The target was a GNAT family N-acetyltransferase, from a group of enzymes that transfer acetyl groups from acetyl-CoA. Its binding site brought together helices, strands and loops, with exposed hydrophobic residues lying among acidic and basic ones.

The target sequence: MIRQTIPAAVRPSELTVLDLPLADPRVRPLLDELAWEYETRYSGLFGPGAAAEELSRYPADEFAAPDGALLIVQENGESIAGGAFRRHGPATAEFKRIWTHSAHRRRGLARFVLAELEALAAARGYRTVYLTTGPRQPEAKHLYLNTGYEAQFDLSADPETIGPLAFTKALAAKRGPENPNAGSPGAHHGAPDERHVTPRWGEG

The starting design, a 75-residue minibinder: MLEPSPEFQAALRKIFRGGWDSLDAEEILWRYEAFENKLERSGKFTREDMELFRAQFRERFQAMLARRRAEAAAQ

Computed backbone of the complex, before any changes:
Amino acid sequence: MIRQTIPAAVRPSELTVLDLPLADPRVRPLLDELAWEYETRYSGLFGPGAAAEELSRYPADEFAAPDGALLIVQENGESIAGGAFRRHGPATAEFKRIWTHSAHRRRGLARFVLAELEALAAARGYRTVYLTTGPRQPEAKHLYLNTGYEAQFDLSADPETIGPLAFTKALAAKRGPENPNAGSPGAHHGAPDERHVTPRWGEG
Amino acid sequence: MLEPSPEFQAALRKIFRGGWDSLDAEEILWRYEAFENKLERSGKFTREDMELFRAQFRERFQAMLARRRAEAAAQ
């Protein structure tokens, strides 16, 4: 057997994926940083703490089993990325709150979170993901276009005249793949509440 | 005291059609941002009209947040 001579990869960090209730303290870094981004971007529309209160006011069960989830990615006990989904239709999950901690960007964590949310939504029986992002968030637009999402708006139009930019993605069916190249054997699952995974992108 | 033009009132109704009180705050803000930009680029509204639109949106948005906060605290 001939191995490639590619240099050894940078040692991957160990990541833990947690499915948590909205009120869990480990979710707070996601809520706080998203609130700070909204208060900064929309200066004058939020009073102090108002964005954080708004982000945390949802019913606890909306982003919880069986219809939803809230995933937090931890590294060395620190919450560094996350995202959530809730039911949007009979077989459609809506993704919300996709977040990467500002100190941990450029590590592929947003793609990792999407993959984890997609796998969980598929395991829950969802067939389609729906999500929206802001018109002034080109990094999010690029992320979704490069991870298999289909734009539900005219890509040639100025996003600032559209408003919410909607995307959808079909999920692979667990009952039998529609893709002839899927080829995977029967699934094995570890515990659904916690996963220990290495990020696909490696450490930067 | 200035009264908003009929076109301005129609624009406000378009943003809030269907009861924006049920939307996530970020979706409301994205709709506002795009609609404000469309109004400004249209050339149909004076600078004063645009400032009135922004002020009326701000008042309504803040009132909505206050109502949502009060409802959450009453649980």
């Amino acid at each position: 057997m001939i191995r490639q001579t590619i240099p050894a990869a940078v040692r991957p960090s160990e990541l833990t994926v947690l499915d948590l209730p909205l009120a869990d303290p480990r979710v707070r870094p996601l809520l706080d940083e998203l609130a700070w981004e909204y208060e900064t971007r929309y200066s004058g529309l939020f009073g102090p703490g108002a964005a954080a209160e708004e982000l945390s006011r949802y019913p606890a069960d909306e982003f919880a089993a069986p219809d939803g989830a809230l995933l937090i990615v931890q590294e060395n006990g620190e919450s560094i990325a996350g995202g959530a989904f809730r039911r949007h239709g009979p077989a459609t999950a809506e993704f919300k709150r996709i977040w990467t901690h500002s100190a941990h960007r450029r590590r592929g964590l947003a793609r990792f979170v999407l993959a984890e949310l997609e796998a969980l939504a598929a395991a829950r029986g969802y067939r389609t993901v729906y999500l929206t992002t802001g018109p002034r968030q080109p990094e999010a637009k690029h992320l979704y276009l490069n991870t298999g999402y289909e734009a539900q708006f005219d890509l040639s139009a100025d996003p600032e005249t559209i408003g919410p930019l909607a995307f959808t993605k079909a999920l692979a069916a667990k009952r039998g793949p529609e893709n002839p190249n899927a080829g995977s054997p029967g699934a094995h699952h570890g515990a659904p509440d916690e996963r220990h995974v290495t990020p696909r992108w490696g450490e930067g | 005291m200035l009264e908003p033009s009929p076109e301005f009132q129609a624009a406000l109704r378009k943003i809030f059609r269907g009861g924006w009180d049920s939307l996530d705050a970020e979706e409301i803000l994205w709709r506002y941002e795009a609609f404000e930009n469309k109004l400004e680029r249209s050339g149909k509204f004076t600078r004063e009209d645009m400032e009135l639109f922004r002020a009326q949106f701000r008042e309504r948005f803040q009132a909505m947040l206050a109502r949502r906060r009060a409802e959450a605290a009453a649980q």

The binder met the site mainly with its second and third helices. Each variant was compared with the baseline, the best design up to that point. All structures and outcomes here came from computation, and none from experiment.

## Positions 26 and 34

We began with Glu26 to Asp and Ala34 to Leu. Glu26 had formed salt bridges with the target's Lys96 and Arg97, while Ala34 rested against its Thr161. The pair severely impaired predicted binding, and the baseline stayed. The model could not place the variant reliably. A shorter acid may have fallen short of its partners, or leucine may have been too bulky; this variant could not separate the two.

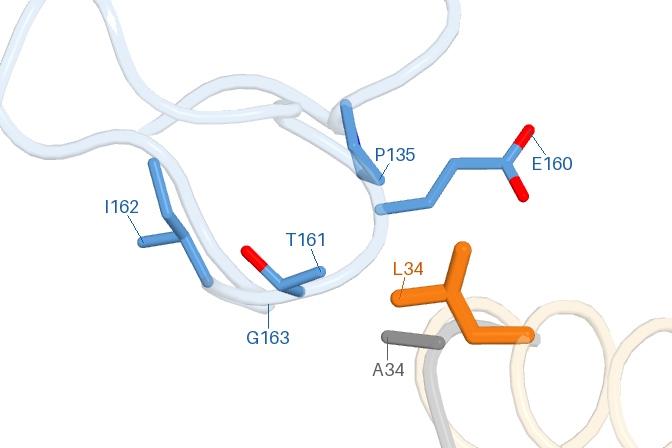
Ala34 to Leu near the target's Thr161 and Ile162, with the old side chain gray, the new one orange and target residues blue. In every panel, a dashed line is a polar contact in that particular model; some don't hold up in repeat predictions, and the text doesn't count them.

## Position 61

Next came Phe61 to Met, at a third-helix residue that lay against the target's Leu45 and Phe46. This variant was expected to bind less avidly than the baseline and was set aside. Methionine only grazed those residues, suggesting that a flexible chain covered this hydrophobic patch less well than a broad ring.

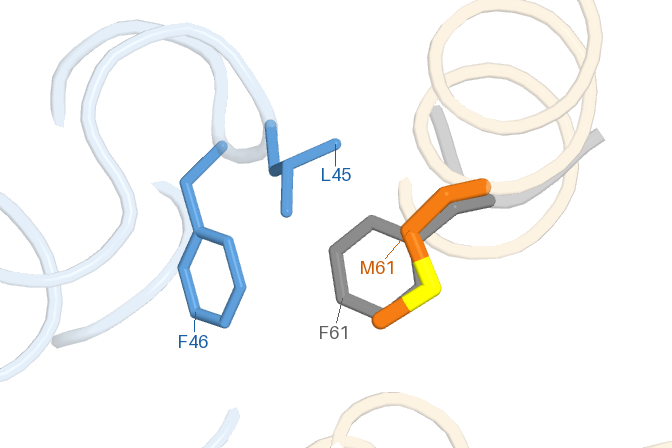
Phe61 to Met beside the target's Leu45 and Phe46.

## Positions 2 and 25

This variant carried Leu2 to Phe, at a position with no lasting target contact, and Ala25 to Ser, where the second helix met the target's Glu54. It roughly matched the baseline in predicted binding, and neither swap was kept. Phe2 stayed off the interface. Ser25 added a hydrogen bond to Glu54, perhaps worth little more than the bonds to water it replaced.

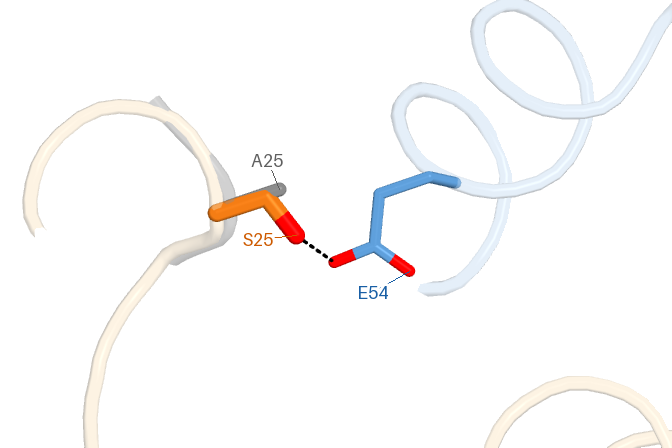
Ala25 to Ser beside the target's Glu54.

## Positions 24 and 27

Then came Asp24 to Gln with Glu27 to Tyr. Asp24, in a binder loop, had hydrogen-bonded to the target's Tyr58 and paired with its Arg86 and Lys96; Glu27 touched its Pro164. The prediction was a far worse binder, with no trustworthy placement, so both were dropped. Removing acids beside a basic patch was one plausible cause, and tyrosine's bulk another.

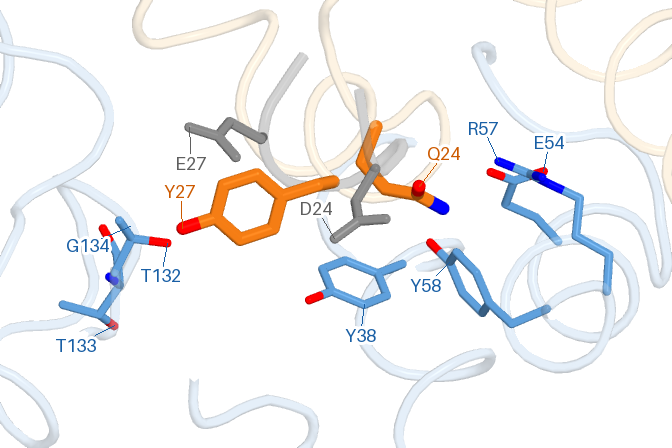
Asp24 to Gln and Glu27 to Tyr, laid onto the earlier design's pose, with target residues including Tyr58 and Thr132.

## Positions 25 and 68

Ala25 to Asn and Arg68 to Tyr changed residues that both met the target's Glu54, alanine by packing and arginine through a salt bridge. Together they sharply weakened modelled binding and were discarded. The binder shifted, Asn25 scarcely reached Glu54, and Tyr68 found no stable partner. The salt bridges to the target's Glu53 and Arg136 also disappeared. Either swap could have unsettled the fit around Glu54.

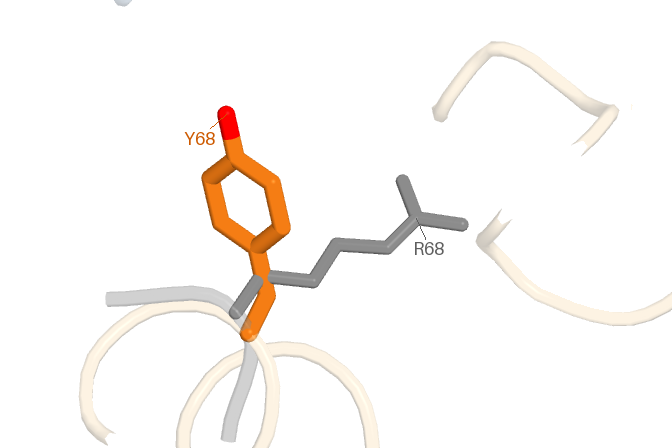
Arg68 to Tyr, with the old binder laid onto the new pose and no target residue close enough to draw.

## Position 24

Asp24 to Phe replaced the acid that bonded to the target's Tyr58, Arg86 and Lys96. The variant was predicted to bind less avidly, and the baseline held. The ring lay against those same residues and reached the target's Pro59 and Phe63, but could make neither the hydrogen bond nor the salt bridges. Extra packing apparently did not make up for them.

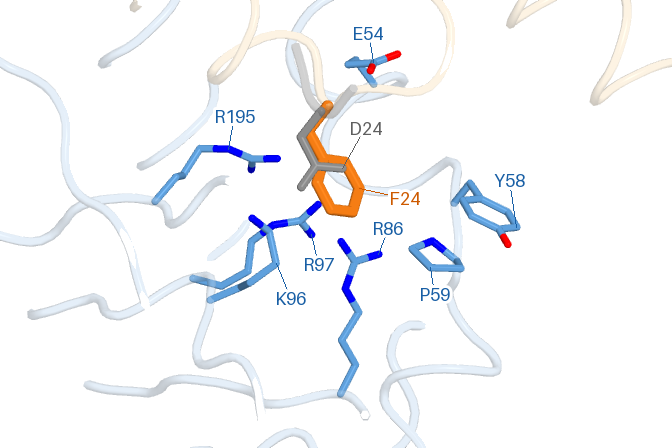
Asp24 to Phe among the target's Tyr58, Pro59, Arg86 and Lys96.

## Positions 35 and 68

Here Phe35 to Glu accompanied Arg68 to Asn. Phe35 had no regular contact with the target, while Arg68 paired with the target's Glu54 but also sat near its positively charged Arg57. The variant outperformed the baseline in predicted binding and took its place.

Asn68 hydrogen-bonded to Glu54 and still touched Arg57, and the backbone of the binder's Ala25 gained a bond to Glu54. A neutral amide probably kept a polar link while relieving repulsion. Glu35 made no steady contact, but it could have acted indirectly, so the credit belonged to the pair.

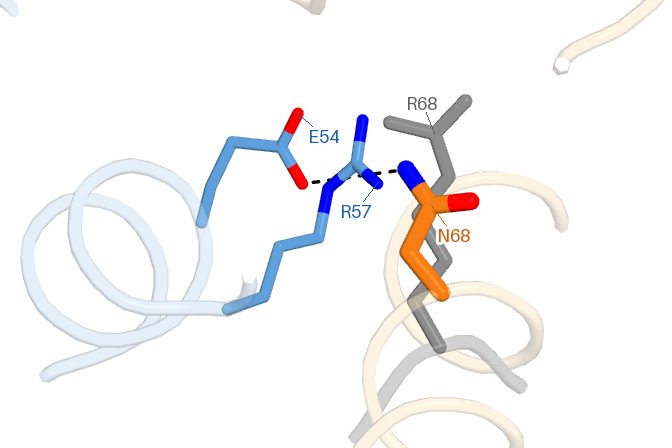
Arg68 to Asn beside the target's Glu54 and Arg57.

## Position 14

Lys14 to Arg altered a first-helix residue that stood clear of the target. There was essentially no change in computed binding, and lysine stayed. Arginine likewise found no partner, as one might expect of a conservative swap away from the interface.

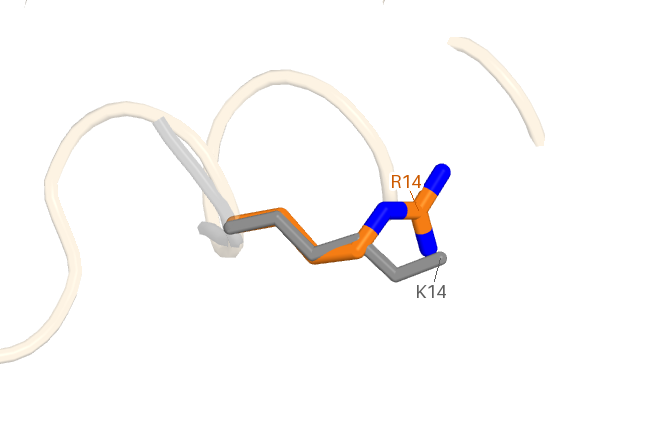
Lys14 to Arg, with no target residue near enough to show.

## Position 37

We then came to Asn37 to Thr, in the second helix. In the current baseline, this asparagine only brushed the target's Glu160 and Thr161. The swap improved predicted binding and joined the baseline.

Thr37 hydrogen-bonded to the target's Arg136 and the backbone of its Glu160. The binder's Trp30 also gained a hydrogen bond to the target's Tyr42, and Ala34 came against the target's Ile162. Threonine's compact shape and hydroxyl seemed to tie two parts of the site together and seat the helix more closely.

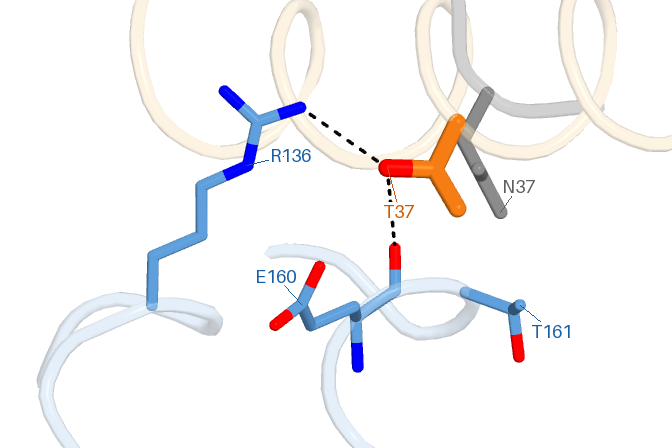
Asn37 to Thr among the target's Arg136, Glu160 and Thr161.

## Position 23

Leu23 to Tyr changed a loop residue that had only a glancing contact with the target's Arg57. This variant was expected to bind less avidly and was not retained. Tyrosine made no lasting contact, while the binder's Ala25 left the target's Glu54 and Trp30 lost its bond to the target's Tyr42. The ring may have disturbed the loop leading into the second helix.

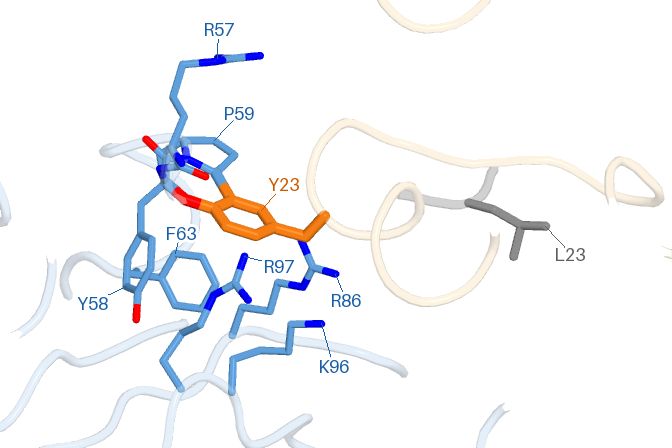
Leu23 to Tyr, with the old binder laid onto the new pose, and target residues including Arg57, Tyr58 and Pro59.

## Positions 24 and 65

Asp24 to Leu came with Leu65 to Glu. Asp24 had bonded to the target's Tyr58 and Lys96, and Leu65 lay against its Phe46 and Glu54. The variant underperformed the baseline in modelled binding, and both were dropped. Leu24 offered only packing, while Glu65 lost Phe46 and brought a negative charge beside Glu54. Either mismatch could have been responsible.

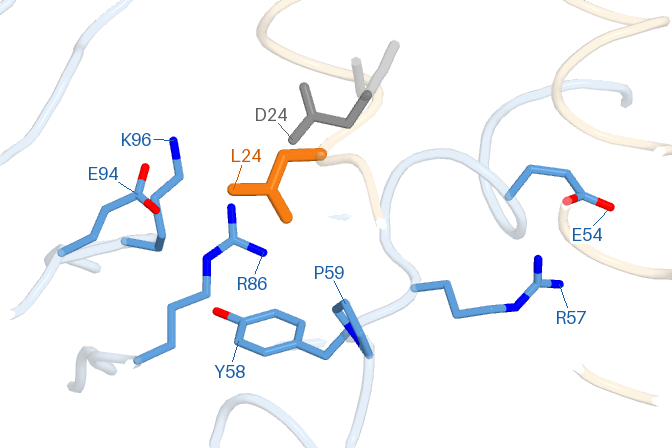
Asp24 to Leu near the target's Tyr58, Pro59, Arg86 and Lys96.

## Positions 27 and 34

Glu27 to Arg and Ala34 to Ile changed residues touching the target's Pro164 and its Thr161 and Ile162, respectively. The result was a much worse predicted binder, and the baseline stood. The binder moved, and Ile34 met the target's Pro135 and Glu160 instead. Arg27 paired with the target's Glu94 but also approached its Arg86 and Lys96. Repulsion at one position and crowding at the other were both plausible.

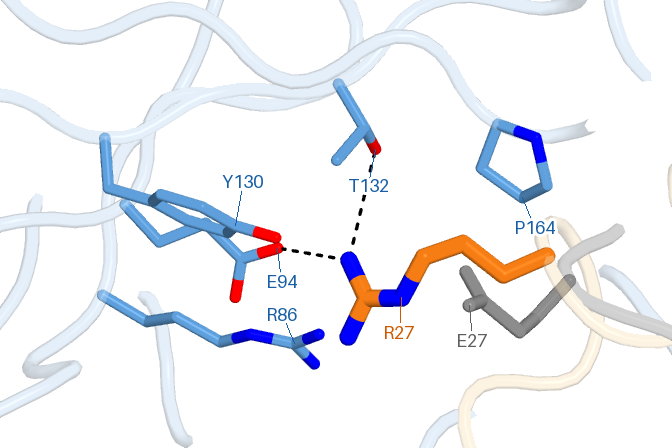
Glu27 to Arg among the target's Arg86, Glu94, Thr132 and Pro164.

## Position 58

The binder's Arg58, which rested on the target's Leu45, was the site of the next swap, Arg58 to Lys. Predicted binding hardly moved, so arginine remained. Lysine kept that contact and added a hydrogen bond to the backbone of the target's Gly44. Either long side chain seemed able to cover the leucine.

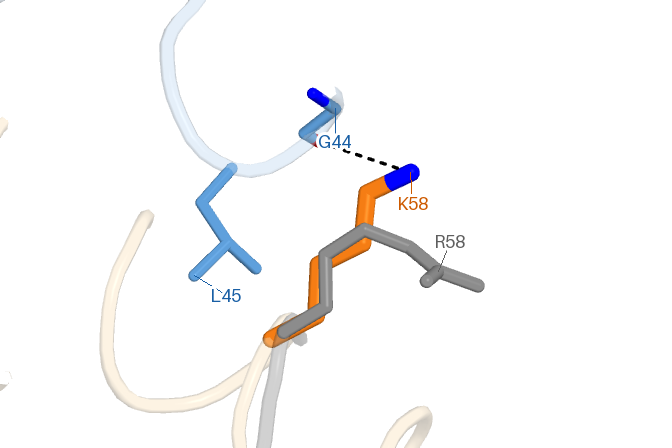
Arg58 to Lys beside the target's Gly44 and Leu45.

## Positions 22 and 23

Ser22 to Gly was combined with Leu23 to Tyr. Serine had no steady partner, and leucine just reached the target's Arg57. The variant was expected to bind less avidly and was left behind. Neither new residue engaged the target, and the hydrogen bonds from the binder's Ala25 and Trp30 vanished again. Glycine's flexibility apparently did not offset the tyrosine.

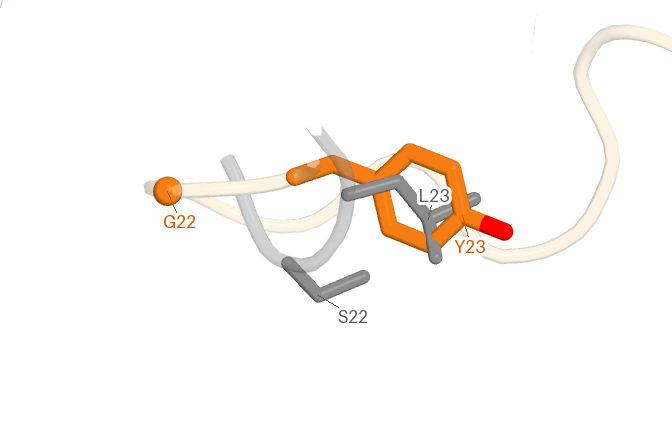
Ser22 to Gly and Leu23 to Tyr, with no target residue close enough to appear.

## Position 34

Ala34 to Lys replaced the methyl group tucked against the target's Thr161 and Ile162. The variant fell far below the baseline in predicted binding and was not kept. Lysine retained those contacts and reached the target's Gly163, but Ala25 and Trp30 in the binder lost their hydrogen bonds. Since the variants with leucine or isoleucine here had also fared badly, the likeliest reading was that a larger side chain displaced the helix.

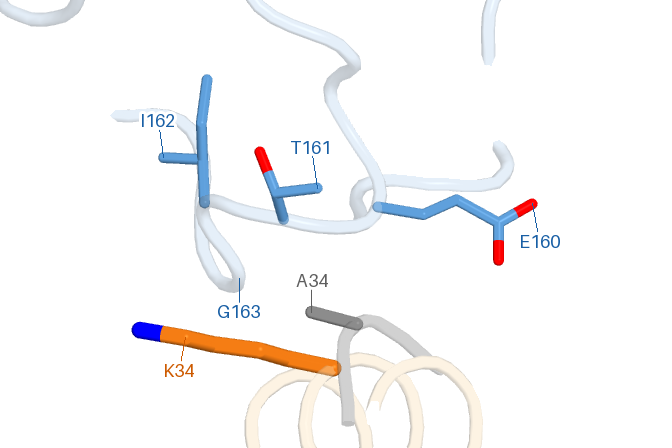
Ala34 to Lys beside the target's Glu160, Thr161, Ile162 and Gly163.

## What the predictions favored

The best design carried Phe35 to Glu, Arg68 to Asn and Asn37 to Thr. It was predicted to bind better than the start, with a confidently modelled interface.

Its sequence: MLEPSPEFQAALRKIFRGGWDSLDAEEILWRYEAEETKLERSGKFTREDMELFRAQFRERFQAMLARNRAEAAAQ

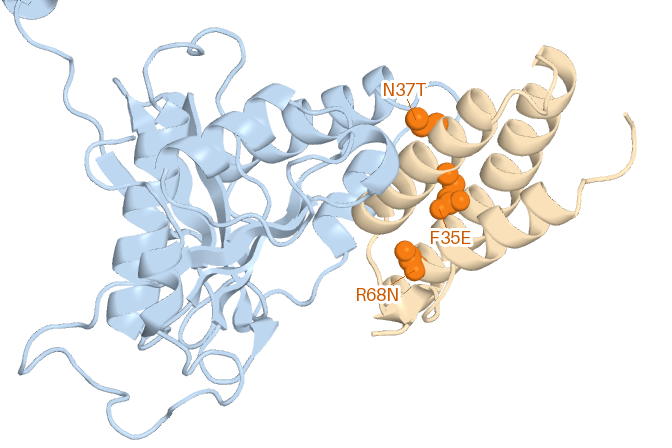
The whole final complex, with the target pale blue, the binder pale orange and side chains that differ from the start as orange spheres.

The predictions favored hydrophobic cover for the target's Leu45 and Phe46, with an aromatic ring at binder position 61 and Leu29, Phe57 and Leu65 around it. The binder's Trp30 lay along the target's Thr132 to Pro135, and its Glu33 bonded to the target's Tyr42, though neither was varied.

Around these, the preferred design had acids at binder positions 24 and 26 facing the target's Lys96 and Arg97. It had small residues at 25 and 34, threonine at 37 linking the target's Arg136 and Glu160, and a neutral amide at 68 between its Glu54 and Arg57. The evidence at 25, 26 and 68 came only from paired swaps.

The clearest things to avoid were bulk at binder position 34, tyrosine at 23, a hydrophobic residue at 24 and methionine at 61. More tentatively, the predictions argued against arginine at 27 and an acid at 65, each of which put like charges together.